The target was a bacterial thioesterase, an enzyme of the kind that hydrolyses thioester bonds. Its binding site combined a stretch of helix with neighbouring strands and loops, and the binder was an antibody Fv. All structures and outcomes described here came from computation, not from measurement.

Target sequence: MLAKLPMAYLAGLRIATLTSELASVTIPYKYINKNPFNSIYFACLSMAAELSTGALCMMYVYRAHPAISMLVVHMEADFTKKAVGTITFTCQDGQLIQQAVETTKAAGQGVTVTATSIGTDERGEQVAIFRYTWSLKAKTGS

Starting design: VH: QVQLQESGPGLVKPSQTLSLTCSFSGFSLTDSNYAVGWIRQPSGKGLEWLAHIFASDAKLYNPSLKSRLTISKDTSKNQVSLKITSVTAADTAVYFCARRNIYRRVLDSWGQGTLVTVSS VL: DIQMTQSTSSLSASVGDRVTITCRASQSVDNYLNWYQQKPGKAVKLLIYWASSLQSGVPSRFSGSGSGTDYTLTISSLQQEDFATYFCQQSFAIHYTFGQGTKLEIK

The predicted pose of the binder on its target:
């Protein structure tokens, strides 16, 4: 829930879609999110992209048995266009993430999965590409 | 065996709404591994992706056409529909539906296509 | 949008020839690159996915290669039934885009 993510809440991030297949997160252009060049600060873009991948992870690990920990261990970004207006970050890797969750449950070992989030502006043009590598590990009681 | 078949009006007058139906068998949109999409090909031209609809009812649209497109499904009938409003001669094309394998990100089974001509 | 360019629109070759068809993306597509075959009056057929993986039921004379922005489809020994138009397509982005196609004509 965004109430437990105060920076995301203050920046105005919204989870627009969350399904088994995809997640999308919007971030508005606003004073708190701006850089000195009248576009959205790249760290705020990164936060929205991360949430789009992390929301899918959280959905699949929610109340899992055994419990599954999740942690970002790597990220990459390419910025391809100036980010003005409201940007939508969409991750379509729900099935990839589900497979990783099932793998760590079955094997009892940590796994990594790299999810791609693509930011598009209000005209649908790509402004940024983010890749987040999540470490997922089923907790064993041994 | 996976099969998809398009049906449409054949001829549509300018400014009307074009309605297309994809009937499919061999899979179901209760299975979150698949989506169904629409692609079109104007005569002598390349392929243009239009929209996808997922098992969850999530939808993705080609942004250049988004204001004119509506995709919907009837899971119990194994059907997906596409509407294009305010058609012009530029919408004359062969329209294909195709199954998307979500994990592989491919259009792994296509219908044979249906020609729609926009003419007054 | 990611522009997909097939620099050759038409290619003539003889049965038995080795044929390569190229595709260039305007940005890296991380090997989310598919190849399709289109014949008149037939459904479009998937040949290659993930740049180099052969779809089930596709003859082994078809292969794909490449990475980043540059990809190729190779037919190692052209057969009569390979007369068709070949399209590359990226599935990296949210909305898919296709190359304009390469028509393969058999002499």
């Amino acid at each position: 829930m965004l109430a437990k993510l105060p920076m995301a809440y203050l920046a105005g991030l919204r989870i627009a879609t969350l399904t088994s297949e995809l997640a999308s997160v919007t971030i508005p252009y606003k004073y708190i999110n701006k850089n000195p060049f009248n576009s959205i600060y790249f760290a705020c873009l990164s936060m929205a992209a991360e949430l789009s991948t992390g929301a899918l992870c959280m959905m699949y690990v929610y109340r899992a048995h055994p419990a599954i920990s999740m942690l970002v261990v790597h990220m990459e970004a390419d910025f391809t266009k100036k980010a003005v207006g409201t940007i939508t970050f969409t991750c379509q890797d729900g099935q990839l993430i589900q497979q990783a969750v099932e793998t760590t449950k079955a094997a009892g070992q940590g796994v990594t999965v790299t999810a791609t989030s693509i930011g598009t502006d209000e005209r649908g043009e790509q402004v940024a590409i983010f890749r987040y590598t999540w470490s997922l590990k089923a907790k064993t009681g041994s | 065996q996976v099969q998809l078949q398009e049906s449409g009006p054949g001829l549509v007058k300018p400014s009307q709404t074009l309605s297309l139906t994809c009937s499919f068998s061999g899979f179901s949109l209760t299975d979150s591994n698949y989506a169904v999409g629409w692609i079109r090909q104007p005569s002598g031209k390349g392929l243009e992706w239009l929209a996808h609809i997922f098992a969850s009812d999530a939808k993705l649209y080609n942004p250049s056409l988004k204001s004119r497109l509506t995709i919907s499904k009837d899971t119990s009938k194994n059907q997906v529909s596409l509407k294009i409003t305010s058609v012009t001669a530029a919408d004359t094309a062969v329209y294909f539906c195709a199954r998307r394998n979500i994990y592989r990100r491919v259009l792994d089974s296509w219908g044979q296509g249906t020609l729609v001509t926009v003419s007054s | 949008d990611i522009q997909m360019t097939q620099s050759t629109s038409s290619l003539s070759a003889s049965v038995g020839d080795r044929v390569t068809i190229t595709c260039r993306a305007s940005q890296s597509v991380d090997n989310y690159l598919n190849w399709y075959q289109q014949k008149p009056g037939k459904a479009v057929k998937l040949l290659i996915y993930w740049a180099s993986s052969l779809q089930s039921g596709v003859p082994s004379r078809f292969s794909g290669s490449g990475s980043g922005t540059d990809y190729t489809l190779t037919i190692s020994s052209l057969q009569q039934e390979d007369f068709a138009t070949y399209f590359c397509q990226q599935s990296f982005a949210i909305h898919y885009t296709f190359g304009q196609g390469t028509k393969l004509e058999i002499k």

Binder residues carry H: for the heavy chain or L: for the light chain, and target residues have no prefix. Numbering is sequential along each chain rather than by an antibody scheme.

In the starting model, CDR-H2 lay against T19, E21 and L22, while CDR-H1 and CDR-H3 met the loop and helix from Q92 to Q99. The light chain covered strand residues including T90, I118, I129 and R131.

## Step 1: L:I94L

After L:I94L, the binder was predicted to hold the target more loosely than the starting design did. In CDR-L3, L:I94 had packed against T90 and I118, whereas the leucine variant could not be placed reliably. The two side chains are equal in size, so the branching of isoleucine probably suited this strand surface better.

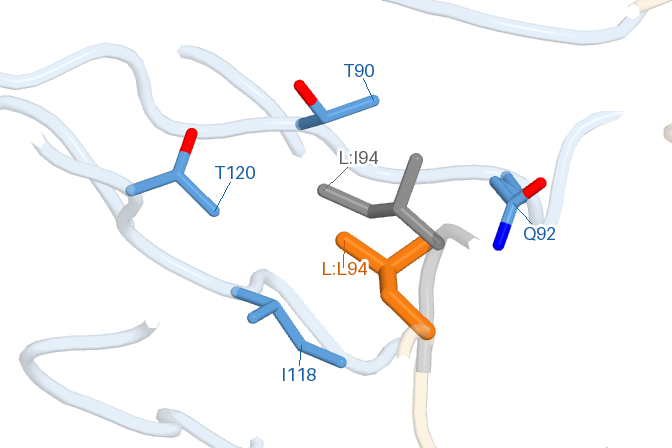
L:I94L is shown near T90, Q92, I118 and T120, with the old side chain gray, the new one orange and target residues blue. Each close-up shows one of several predicted models, with close polar atoms joined by dashes; a bond that most other predictions lack is treated as absent in the text.

## Step 2: H:N33T and L:Q27Y

With H:N33T and L:Q27Y included, the binder was expected to outbind the starting design, and both mutations were carried forward. In CDR-H1, residue H:33 only grazed Q95 before and after. In CDR-L1, L:Q27 had hydrogen-bonded to Q126, while the tyrosine hydrogen-bonded to D78 and packed against D78 and I129. The backbone of L:A93 also gained a hydrogen bond to Q92. The tyrosine's ring and hydroxyl offered a plausible explanation, but this step alone could not separate the mutations.

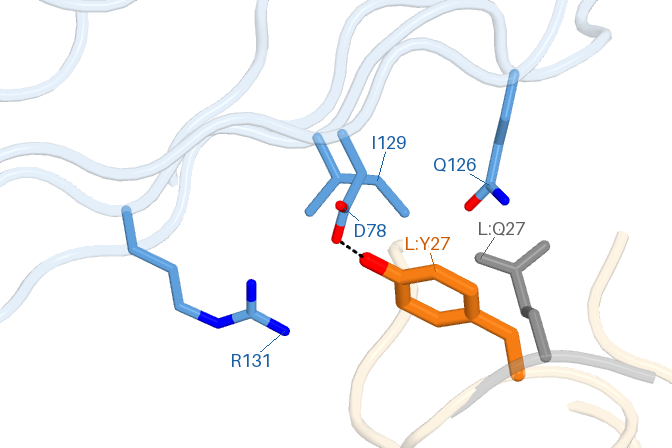
L:Q27Y is shown with D78, Q126, I129 and R131.

## Step 3: H:S32G and L:Y27R

When H:S32G and L:Y27R went in, the best design so far remained by far the better predicted binder. H:S32 had made a backbone hydrogen bond to Q95, and L:Y27 had engaged D78 and I129. The variant had no dependable pose. Glycine may have loosened CDR-H1, or arginine may have been repelled by R131, but neither mutation was tested alone.

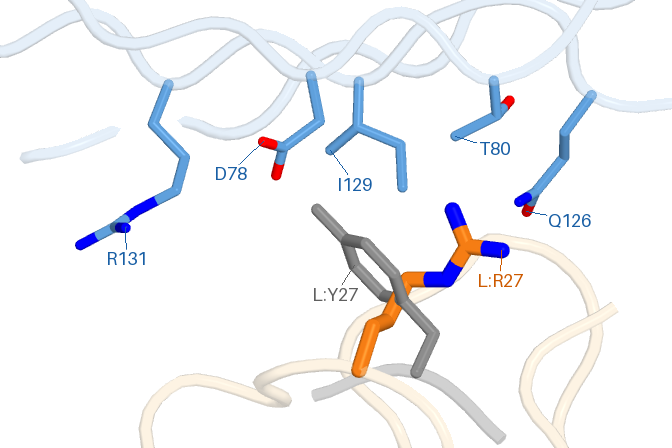
L:Y27R is shown with D78, T80, Q126, I129 and R131.

## Step 4: L:F92L

In the L:F92L variant, modelled binding was much weaker than in the best design so far. The CDR-L3 phenylalanine had rested on T116, I129 and R131, and with leucine the binding arrangement became uncertain. A smaller, nonplanar side chain probably could not cover the same patch.

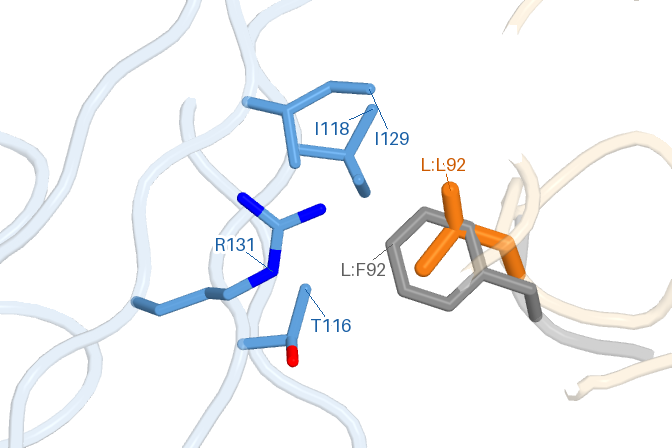
L:F92L is shown with T116, I118, I129 and R131.

## Step 5: H:R100E

Once the binder acquired H:R100E, the computed complex was far less stable, and the mutation was dropped. H:R100 in CDR-H3 had hydrogen-bonded to Q92, but no trustworthy placement emerged with glutamate. The shorter, oppositely charged side chain may have lost that bond and been unwelcome near the acidic D93.

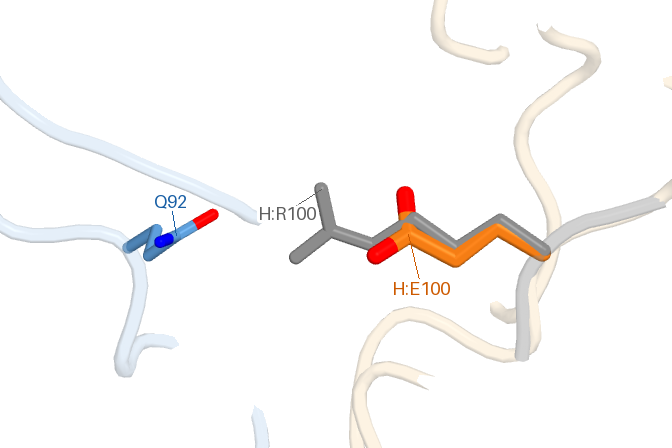
H:R100E is shown beside Q92, with the variant laid onto the earlier design's pose.

## Step 6: H:F54H and H:S56H

After H:F54H and H:S56H, the predicted grip on the target was far looser than that of the best design so far. In CDR-H2, H:F54 had packed against E21 and L22, while H:S56 had touched T19 and hydrogen-bonded to E21 through both backbone and side chain. The variant's contacts could not be established. A more polar ring at H:54 or crowding at H:56 could have been responsible.

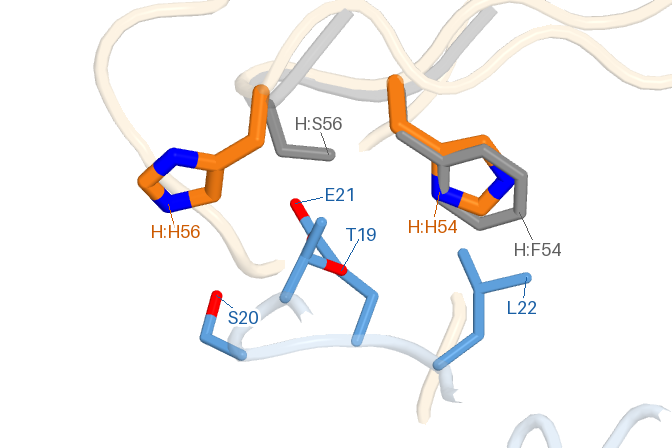
H:F54H and H:S56H are overlaid on the earlier design's pose, near T19, S20, E21 and L22.

## Step 7: L:Y27Q

With L:Y27Q included, the binder was expected to fall far short of the best design so far. Restoring glutamine removed the ring and hydroxyl that had met D78 and I129, and left the pose in doubt. Because H:T33 was still present, this pointed to the tyrosine as the source of the gain in step 2, and L:Y27 stayed.

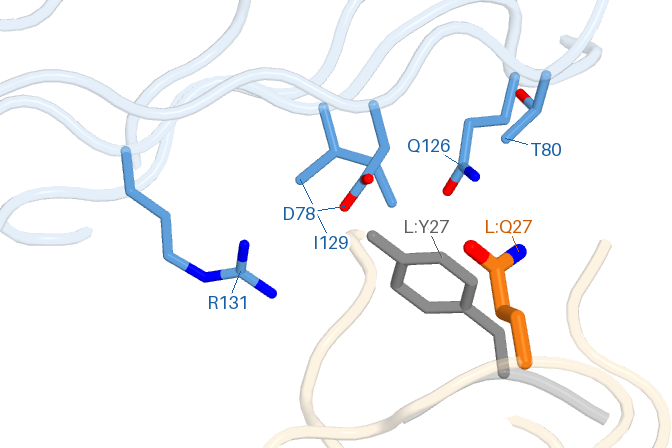
L:Y27Q is shown with D78, T80, Q126, I129 and R131.

## Step 8: H:T33N

When H:T33N went in, the best design so far was outperformed in predicted binding, and this variant replaced it. Threonine and asparagine both only brushed Q95, so the contacts did not explain the difference. The design now differed from the start by L:Q27Y alone.

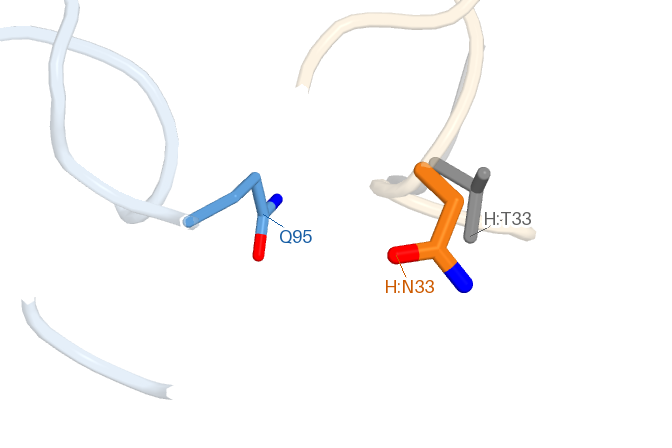
H:T33N is shown beside Q95.

## Step 9: H:A58L

In the H:A58L variant, computed binding was much weaker than in the best design so far. The methyl group of H:A58 in CDR-H2 had sat against L22, and the leucine variant gave no convincing complex. There was probably too little room for a larger side chain, even next to a hydrophobic partner.

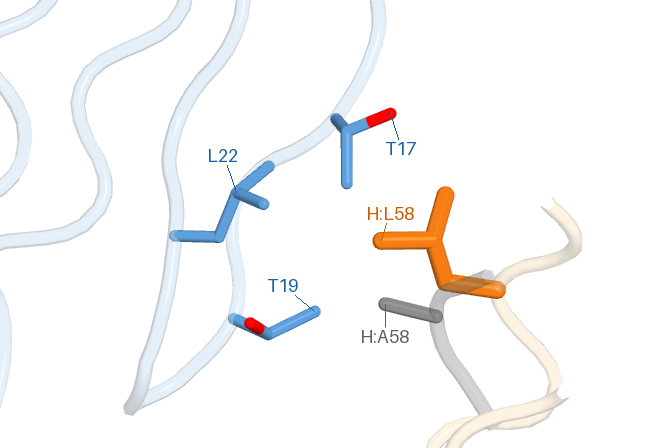
H:A58L is shown with T17, T19 and L22.

## Step 10: L:F92Y

Once the binder acquired L:F92Y, the complex was predicted to be far less stable, so phenylalanine stayed. Its ring had packed against T116 and I129, whereas the tyrosine variant could not be positioned with confidence. Aromaticity was apparently not enough, and the added hydroxyl may have been crowded or buried without a partner.

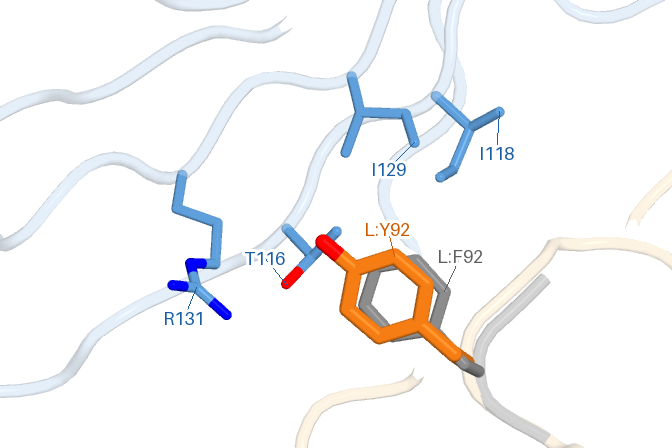
L:F92Y is shown with T116, I118, I129 and R131.

## Step 11: H:F54K

After H:F54K, the modelled binder held on far more loosely than the best design so far. The ring had lain against E21 and L22, and no reliable pose was found with lysine. Although lysine could in principle pair with E21, the result suggested that broad nonpolar packing mattered more here than charge.

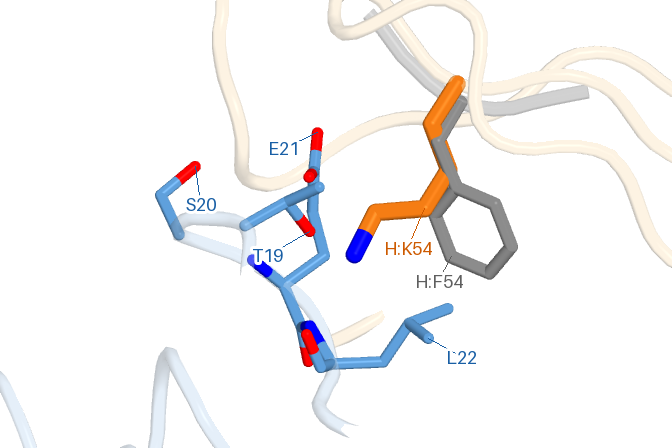
H:F54K is overlaid on the earlier design's pose, near T19, S20, E21 and L22.

## Step 12: H:I102N

With H:I102N included, the binder was expected to outbind the best design so far by a wide margin, and the mutation was kept. In CDR-H3, isoleucine had packed against E21 and Q95, which asparagine only skimmed. Elsewhere, H:S32 gained packing against E21, and H:Y103 lost its hydrogen bond to Q99. These contacts did not readily explain so large a gain. A small polar residue may simply have suited two polar neighbours better than a hydrophobic one did.

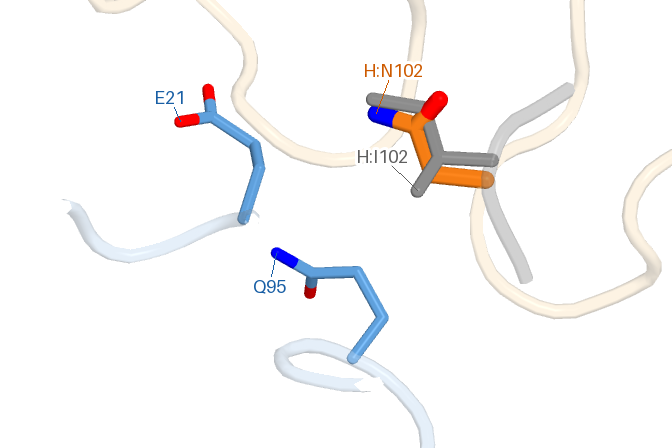
H:I102N is shown with E21 and Q95.

## Step 13: L:I94S

When L:I94S went in, the best design so far remained much the stronger predicted binder. Isoleucine had packed against T90 and I118, while serine made only glancing contact with T90, Q92 and I118. Together with the leucine result, this suggested that the position needed both nonpolar bulk and a particular shape.

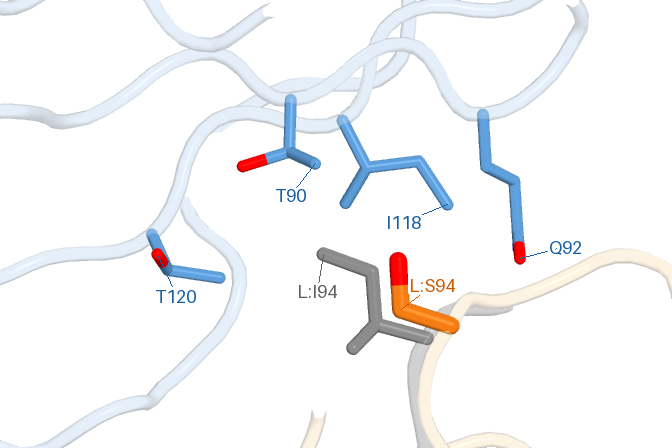
L:I94S is shown with T90, Q92, I118 and T120.

## Step 14: L:F92E

In the L:F92E variant, predicted binding was far weaker than in the best design so far. Phenylalanine had covered T116, I129 and R131, and the glutamate variant's placement was unresolved. Any attraction to R131 apparently failed to make up for losing the ring and putting a charge beside I129.

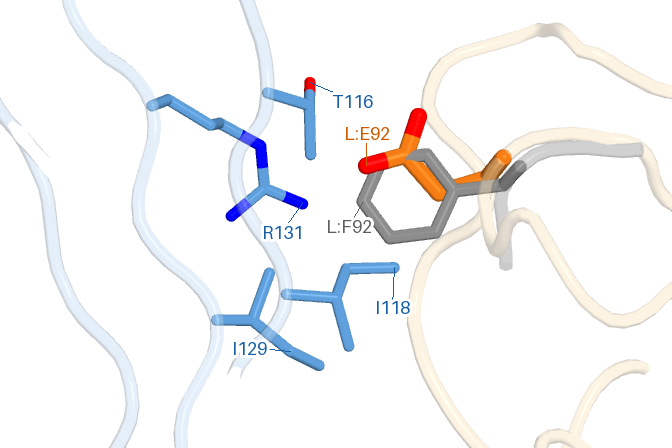
L:F92E is overlaid on the earlier design's pose, near T116, I118, I129 and R131.

## The final design

The best design of the series carried L:Q27Y and H:I102N. It was predicted to bind far better than the start, with a confidently modelled interface.

Final design: VH: QVQLQESGPGLVKPSQTLSLTCSFSGFSLTDSNYAVGWIRQPSGKGLEWLAHIFASDAKLYNPSLKSRLTISKDTSKNQVSLKITSVTAADTAVYFCARRNNYRRVLDSWGQGTLVTVSS VL: DIQMTQSTSSLSASVGDRVTITCRASYSVDNYLNWYQQKPGKAVKLLIYWASSLQSGVPSRFSGSGSGTDYTLTISSLQQEDFATYFCQQSFAIHYTFGQGTKLEIK

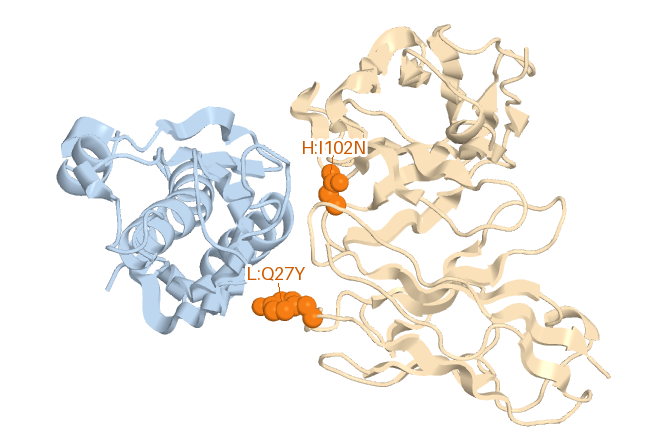
The whole final complex is shown with the target pale blue, the binder pale orange and the side chains that differ from the start as orange spheres.

## What the target wanted from a binder

On the light chain, the predictions favored closely fitted side chains over the target's strands: tyrosine at L:27 against D78, I129 and R131, phenylalanine at L:92 against T116, I129 and R131, and isoleucine at L:94 against T90 and I118. On the heavy chain, they favored phenylalanine at H:54 and a small alanine at H:58 around L22, arginine at H:100 for Q92, and asparagine at the lightly contacting H:33 and H:102.

The serines at H:32 and H:56 supplied hydrogen bonds to Q95 and E21, respectively, but were mutated only alongside other positions. The salt bridges from H:R105 to D93 and from L:D30 to R131, and the packing of H:Y103 on the helix, also featured in the model but were never tested.

The predictions argued against replacing either interface phenylalanine, reshaping or shrinking L:I94, enlarging H:A58, reversing the charge at H:100, or keeping a hydrophobic isoleucine at H:102. Even conservative swaps, such as isoleucine to leucine or phenylalanine to tyrosine, cost predicted affinity on the strand surface.